Shaping a minibinder for a GNAT family acetyltransferase

An exposed strand edge offers a binder backbone hydrogen bonds, but water competes for every one of them. At this site on a GNAT family acetyltransferase from Betaproteobacteria, the edge lay among leucines and a methionine, with acidic and basic side chains close by. A binder had to cover the greasy surface without leaving polar groups buried and unpaired.

Target sequence: MSTTPVLLLRPARAGDIDALAALSGELGYPCDPARFAARCATLLAAPEQHFVGVVEDNGAVCGWIHAFVLTLLEADPTVEIGGLVIGADWRGQGLGAMLLDAGEQWARQRGIASVSLRSAEHRHDAHRFYQRQGYQHVKNQLMLRKTL

Starting binder, 70 residues: MKKIEKQVKEQFKGAEIIKIEPKKDIDGEVTFYRVTATSDEDLIEKKANDKNGKKKVEFTKKPIAVIPNL

Predicted starting complex, target first:
């Protein structure tokens, strides 16, 4: 018989930073651990604008989400999902839905009515995941960059 | 619901359940149960640092997420 996990879903803490970096590296997003840690510490210091949530099994971090307030002059604020990472051994077990629910609840607590994200056109598995969580495709956009 | 409460209280002793919500996808299928419980971080953190491995639980077929009430 399969075991039903009981997981703890909570805000990230400074003590989680190494685990978050390790998860990102294992999933093909390698970066300098010190730079990752500095970025994470910056986000944790600004909880009014950023939510970093973790899901853990008895102290072992299994995945994380980053959500943030997107403030615009021309429109009401929204919450955007900046990242959602599930450890390889934990995929397909509903952890993505748990983390996404936490980000959406954070948005509701802030009085923000919508949550959005950007996903590359070819990421069909991610598109299906979000659509099953009630997200709808709204538009396509070009990303234009100039190095300064 | 009583099965979920028992499982949560066994894993997080001292926690008081405030709310249990089935969370569903767009097809209406339950993907997990969201349990809101007391936000005593010392209690929940102590449990999270306990032993390795997942307990085998046979009372519910969907994962349970425990969220401190904050």
């Amino acid at each position: 018989m399969s075991t039903t996990p009981v997981l703890l879903l909570r805000p990230a803490r400074a003590g989680d930073i190494d685990a978050l970096a390790a998860l990102s590296g294992e999933l093909g997003y390698p970066c300098d651990p010190a730079r990752f840690a500095a970025r994470c510490a910056t986000l944790l210091a600004a909880p009014e604008q950023h939510f970093v949530g973790v899901v853990e099994d008895n102290g072992a971090v299994c995945g994380w989400i980053h959500a943030f307030v997107l403030t615009l002059l021309e429109a009401d604020p929204t919450v955007e999902i900046g990242g959602l990472v599930i450890g390889a051994d934990w995929r397909g077990q509903g952890l993505g839905a748990m983390l996404l629910d936490a980000g959406e609840q954070w948005a509701r607590q802030r009085g923000i009515a919508s949550v959005s994200l950007r996903s590359a056109e070819h990421r069909h598995d991610a598109h299906r995941f979000y659509q099953r969580q009630g997200y709808q495709h709204v538009k396509n956009q070009l990303m234009l960059r100039k190095t300064l | 619901m009583k099965k979920i409460e028992k499982q949560v209280k066994e894993q997080f002793k001292g926690a008081e359940i405030i709310k249990i919500e089935p969370k569903k996808d767009i097809d209406g299928e339950v993907t997990f149960y969201r349990v809101t419980a007391t936000s005593d971080e010392d209690l929940i953190e102590k449990k999270a640092n306990d032993k390795n491995g997942k307990k085998k639980v046979e009372f519910t077929k969907k994962p349970i997420a425990v969220i401190p009430n904050l």

All structures and outcomes here came from a structure prediction model, not from measurement, and real binding may differ.

In the starting model, the binder's fifth strand paired through I64 and V66 with the backbone of target P5, L7 and L9. Binder F32 rested on the target helix at A97, M98 and D101. Binder K23 and R34 formed salt bridges with target D101, while binder D25 and D27 did so with target R132.

Trial 1 combined F32R with A48K and gave a poorer predicted binder. Arginine replaced the second-strand ring lying on target A97 and M98, while position 48 had no stable contact. The variant could not be placed reliably, so the cost of putting charge on that nonpolar patch was only an inference.

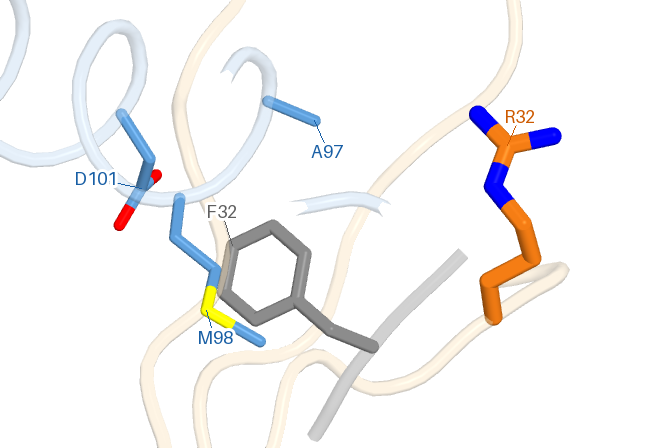
F32R overlaid on the earlier pose near target A97, M98 and D101, with the old side chain gray, the new one orange and target residues blue. Only one of the repeated predictions is pictured each time, with dashes for its possible hydrogen bonds; the text follows the consensus of the predictions, so the two can differ.

In trial 2, I64F and I67E were predicted to impair binding. These fifth-strand isoleucines had touched target V6 and L9, respectively. No dependable pose emerged, but a bulkier ring and a carboxylate beside leucine could each have disturbed the pairing.

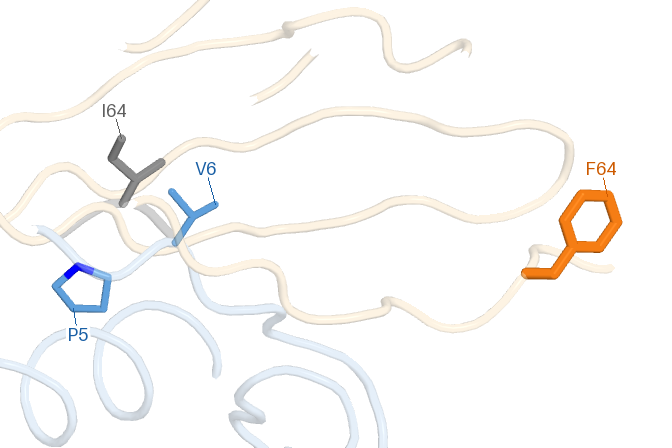
I64F overlaid on the earlier pose beside target P5 and V6.

R34Y with K54V, in trial 3, brought a predicted loss. Binder R34 had bridged to target D101 and leaned on Q105, whereas binder K54 had no regular partner. Tyrosine cannot supply the positive charge, a plausible cause, although the new geometry was uncertain.

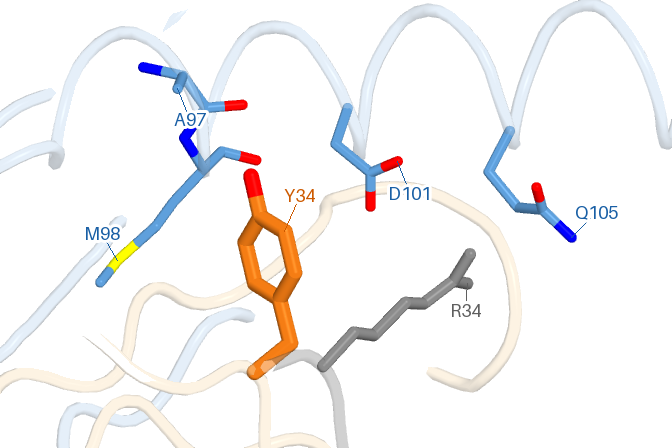
R34Y overlaid on the earlier pose near target A97, M98, D101 and Q105.

Trial 4, E45T with V66A, was predicted to be damaging. Only V66 had engaged the target steadily, through backbone bonds to its L7 and L9. Alanine can make those bonds but favors a strand less than valine does, which may explain why the complex became poorly defined.

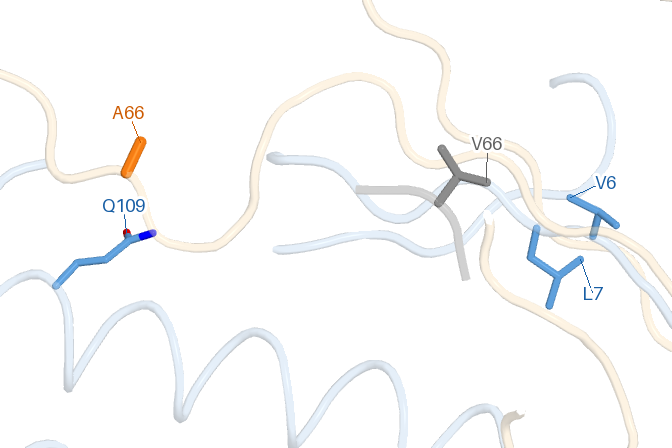
V66A overlaid on the earlier pose near target V6 and L7.

Q11W and D27W made trial 5 a poorer predicted binder. Q11, in the binder's first helix, had hydrogen bonded to the backbone of target V6, and loop residue D27 had paired with target R132. Tryptophans would remove both the amide and the charge, though where their rings settled was unclear.

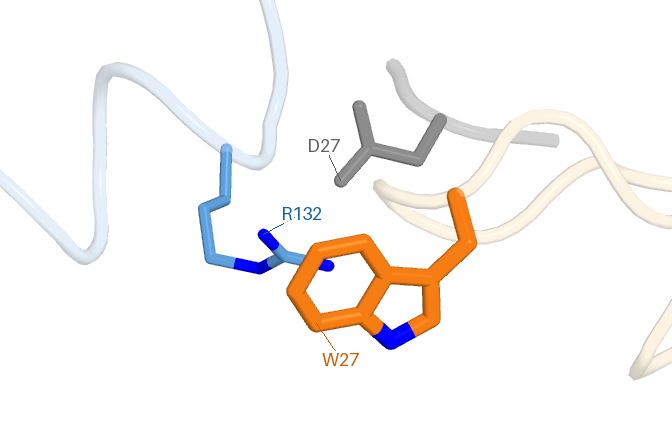
D27W overlaid on the earlier pose beside target R132.

Trial 6 introduced F32Y and I64Y, for a predicted loss. Both put hydroxyl groups where nonpolar side chains had met the target, around its M98 and V6. Without a trustworthy pose, added polarity could not be distinguished from added bulk.

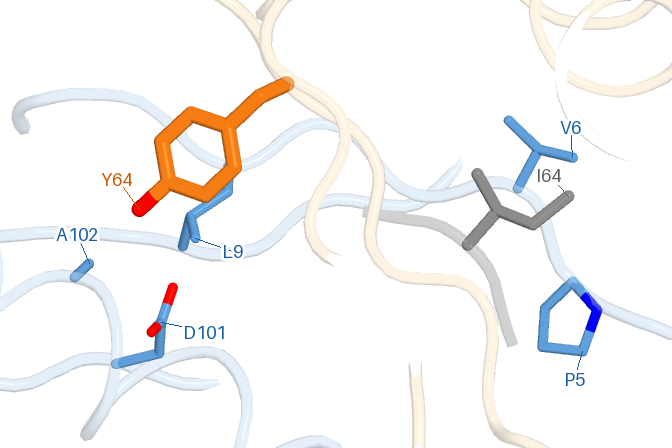
I64Y overlaid on the earlier pose near target P5, V6, L9 and D101.

In trial 7, R34I and K54Q were predicted to impair binding. The binder's placement was again uncertain. Neither an aromatic nor an aliphatic residue had stood in for R34, suggesting that its salt bridge to target D101 mattered, although binder K54 changed both times.

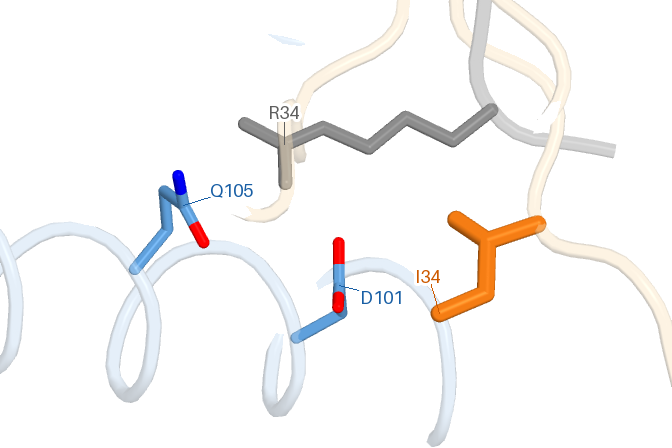
R34I overlaid on the earlier pose near target D101 and Q105.

Trial 8 paired E58D with L70A and produced a large predicted gain, becoming the current lead. Neither position had held a stable contact, and A70 still had none. On the fourth strand, however, D58 and K56 now bonded backbone to backbone with target T3, while binder V57 met target P5 and binder F59 met target Q93. This broader grip probably helped, but neither substitution could be credited alone.

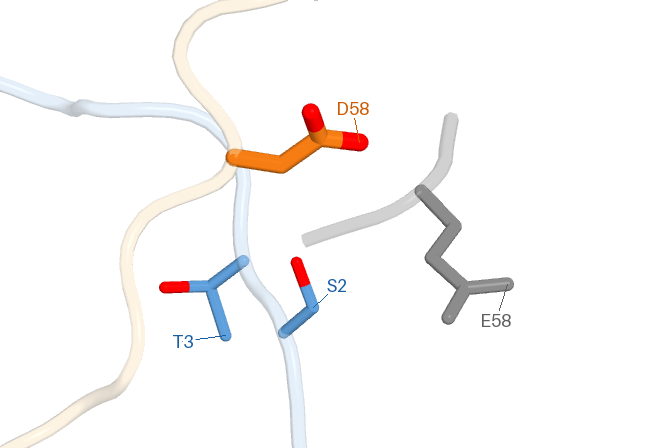
E58D near target S2 and T3, with the old binder overlaid on the new pose.

A37F and K47A, in trial 9, were predicted to be tolerated, with little change from the current lead. The new second-strand ring reached target L8, which alanine had not, and A47 grazed target N58. Binder A48 and G53 also engaged that asparagine. The extra contacts brought no evident benefit, and the pair was not kept.

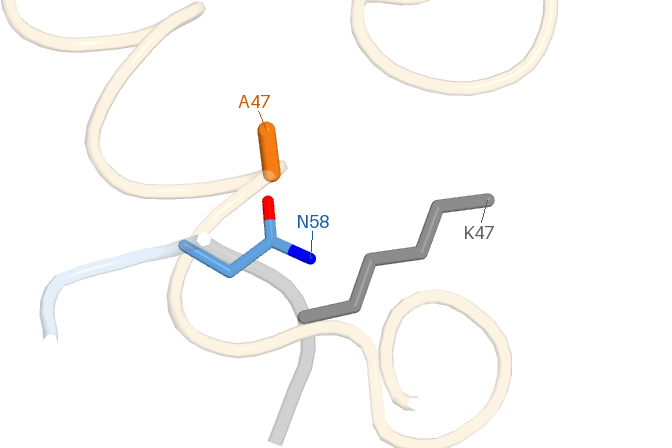
K47A near target N58, with the old binder overlaid on the new pose.

Trial 10 combined A37F with P63G, was predicted to be advantageous, and became the current lead. F37 again covered target L8, while glycine gave up the proline's packing on target P5 and M98. The pose shifted: binder I64 paired with the backbone of target L9, and binder E45 bridged to target R13, while binder K56 and V57 released target T3 and P5. Binder P68 now lay by target P5, suggesting that the fifth strand ran the opposite way along the edge. Removing the rigid proline may have allowed this, but P63G was never tested alone.

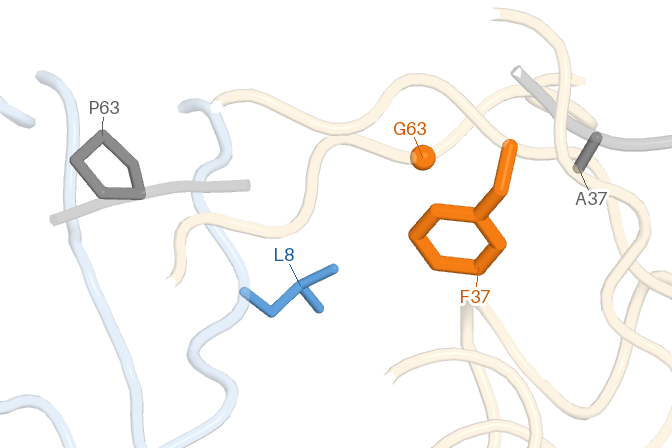
P63G and A37F with target L8, the old binder overlaid on the new pose.

Trial 11, D27L with V66E, gave a far poorer predicted binder. Leucine still touched target R132 but lost the salt bridge. E66 kept its backbone bond to target L7, yet set a carboxylate against target L9 and M98, near the like charge of D101. Either mismatch could have been costly.

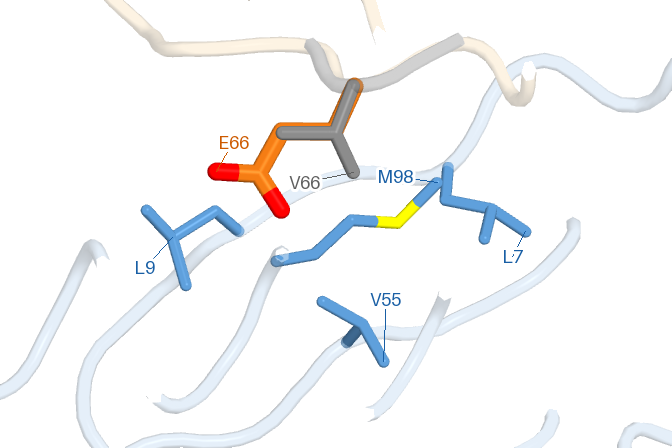
V66E among target L7, L9, V55 and M98.

A large predicted loss followed F37H and A48F in trial 12. Histidine put a smaller, more polar ring where phenylalanine had covered target L8, and F48 added bulk at a third-strand position with no settled contact. The modelled complex was too uncertain to show which mattered.

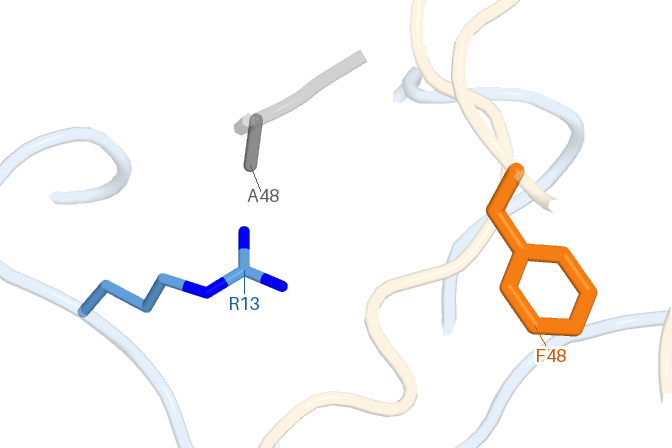
A48F overlaid on the earlier pose near target R13.

In trial 13, E45G and A70Q left predicted binding about unchanged. Glycine surrendered the salt bridge to target R13, while the terminal glutamine hydrogen bonded to target T4, which alanine had only brushed. The effects may have cancelled, or both been small, and the current lead stood.

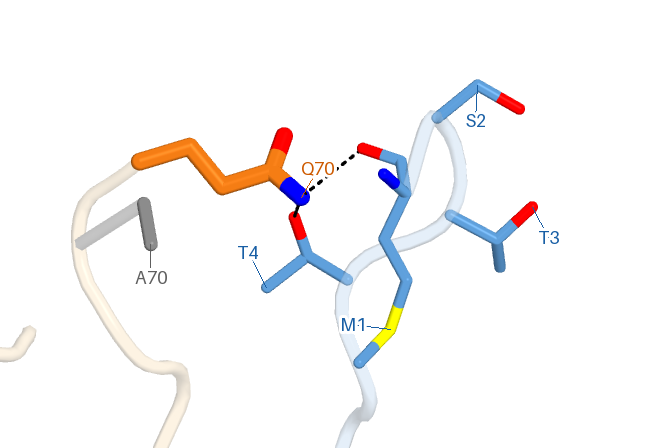
A70Q beside target M1, S2, T3 and T4.

Trial 14 tested K47A and A48Y, which were predicted to be neutral and were not retained. Neither third-strand position engaged the target consistently before or after, so the tyrosine apparently had nothing to grip.

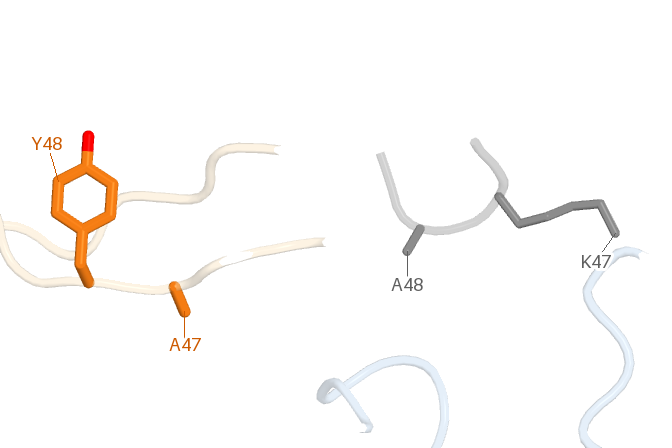
K47A and A48Y, with the old binder overlaid on the new pose and no target residue near enough to draw.

F32Y and P68Y, in trial 15, were predicted to be severely damaging. Y32 stayed on target A97 and M98 but left D101, and Y68 exchanged target P5 for Q93. Binder K23 and D25 also lost their packing on target D101 and R132. The larger side chains may have loosened a close fit.

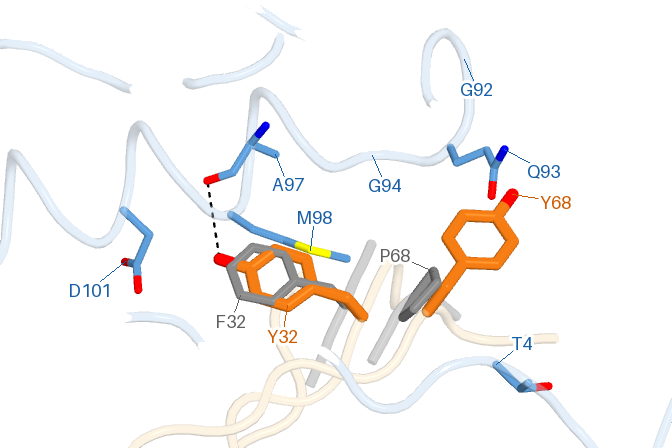
P68Y and F32Y near target T4, Q93, A97, M98 and D101.

Trial 16 brought Q11R and I44A, yielding a better predicted binder that became the current lead. Arginine kept the contact with target V6 and reached farther to hydrogen bond with target N58. Binder I44 had only skimmed target L8; alanine instead grazed target R10 and P11, and binder L43 settled onto the leucine. Either the added reach or the repacking could have contributed.

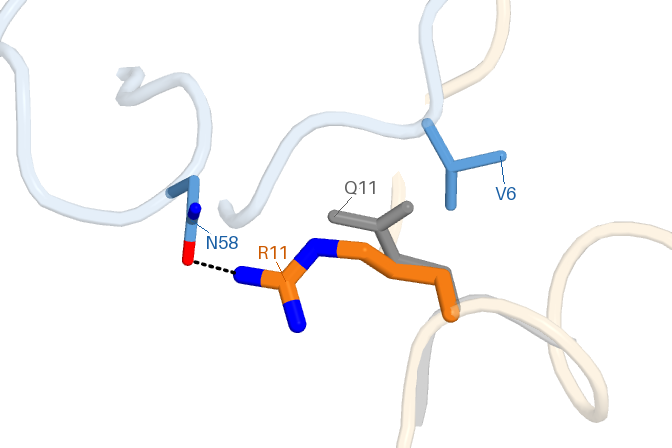
Q11R beside target V6 and N58.

In trial 17, F32Y with A65F was predicted to impair binding greatly. Binder A65 had sat lightly against target V6 and L7, where a ring might crowd the paired strands, though no reliable pose confirmed this. Every variant carrying F32Y had fared worse, hinting that the hydroxyl suited the target helix poorly, but it always had a companion substitution.

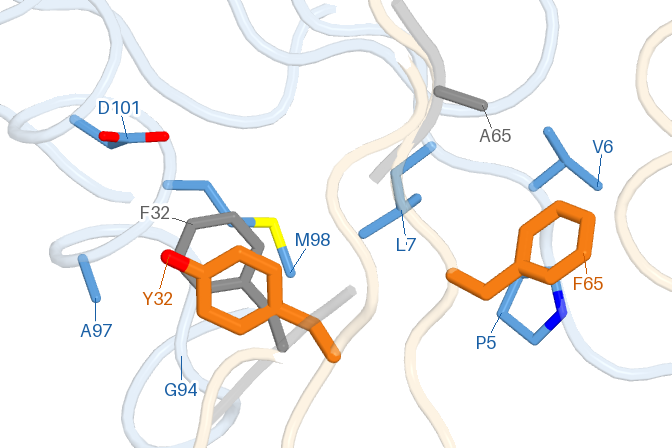
F32Y and A65F near target V6, L7, A97, M98 and D101.

Trial 18 joined K23A to V66E, with a large predicted loss. Alanine removed the first strand's salt bridge to target D101, while glutamate again lay on target L9 and M98 near that aspartate. Its backbone bond survived here as in trial 11, so the charged side chain was the likely shared liability.

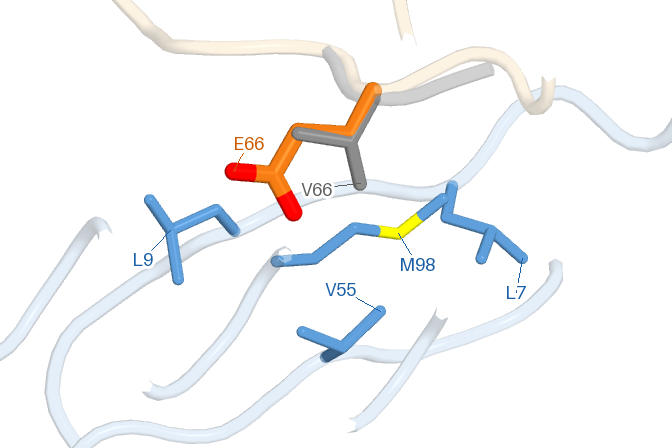
V66E beside target L7, L9, V55 and M98.

I26W and I67H made trial 19 a much poorer predicted binder. Loop residue I26 had packed against target R132 and bonded to its backbone, while binder I67 had covered target V6. Rings may have fitted these places less well than isoleucine, but the variant had no well-defined position from which to judge.

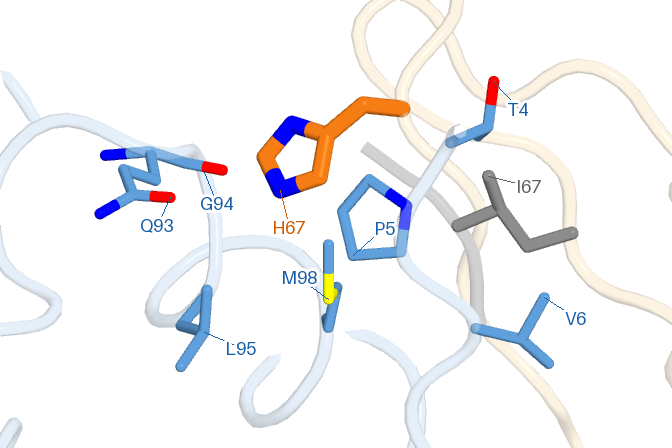
I67H near target T4, P5, V6 and M98.

The best design overall came from trial 16. It carried Q11R, A37F, I44A, E58D, P63G and L70A, had a confidently modelled interface, and was a far better predicted binder than the start.

Final sequence: MKKIEKQVKERFKGAEIIKIEPKKDIDGEVTFYRVTFTSDEDLAEKKANDKNGKKKVDFTKKGIAVIPNA

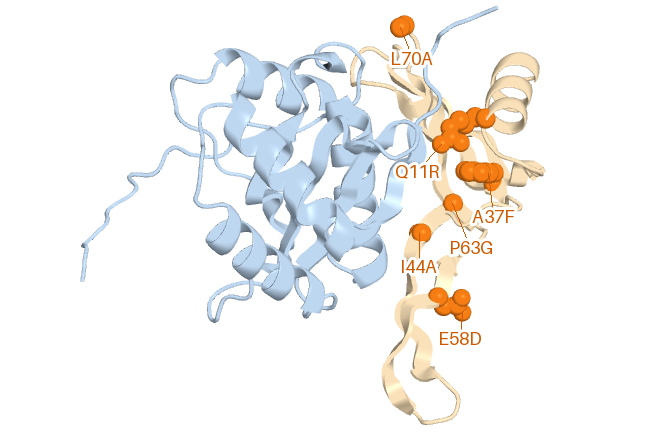
The whole final complex, with the target pale blue, the binder pale orange and side chains differing from the start as orange spheres.

The predictions favored a binder strand paired with target L7 and L9, carrying branched nonpolar side chains at binder positions 64, 66 and 67 and proline at 68. They favored binder F32 against target A97 and M98, with binder F12, F37 and L43 covering target L8. Around this core, the preferred design matched polar partners: basic binder residues 23 and 34 faced target D101, acidic binder residues 25 and 27 flanked I26 at target R132, and binder R11 reached target N58. The bridge from binder E45 to target R13 seemed more dispensable. Although substitutions always came in pairs, the predictions argued against charge or a hydroxyl at binder position 32, an acid at 66, bulky rings along the pairing strand, and removing the charged partners of target D101 and R132.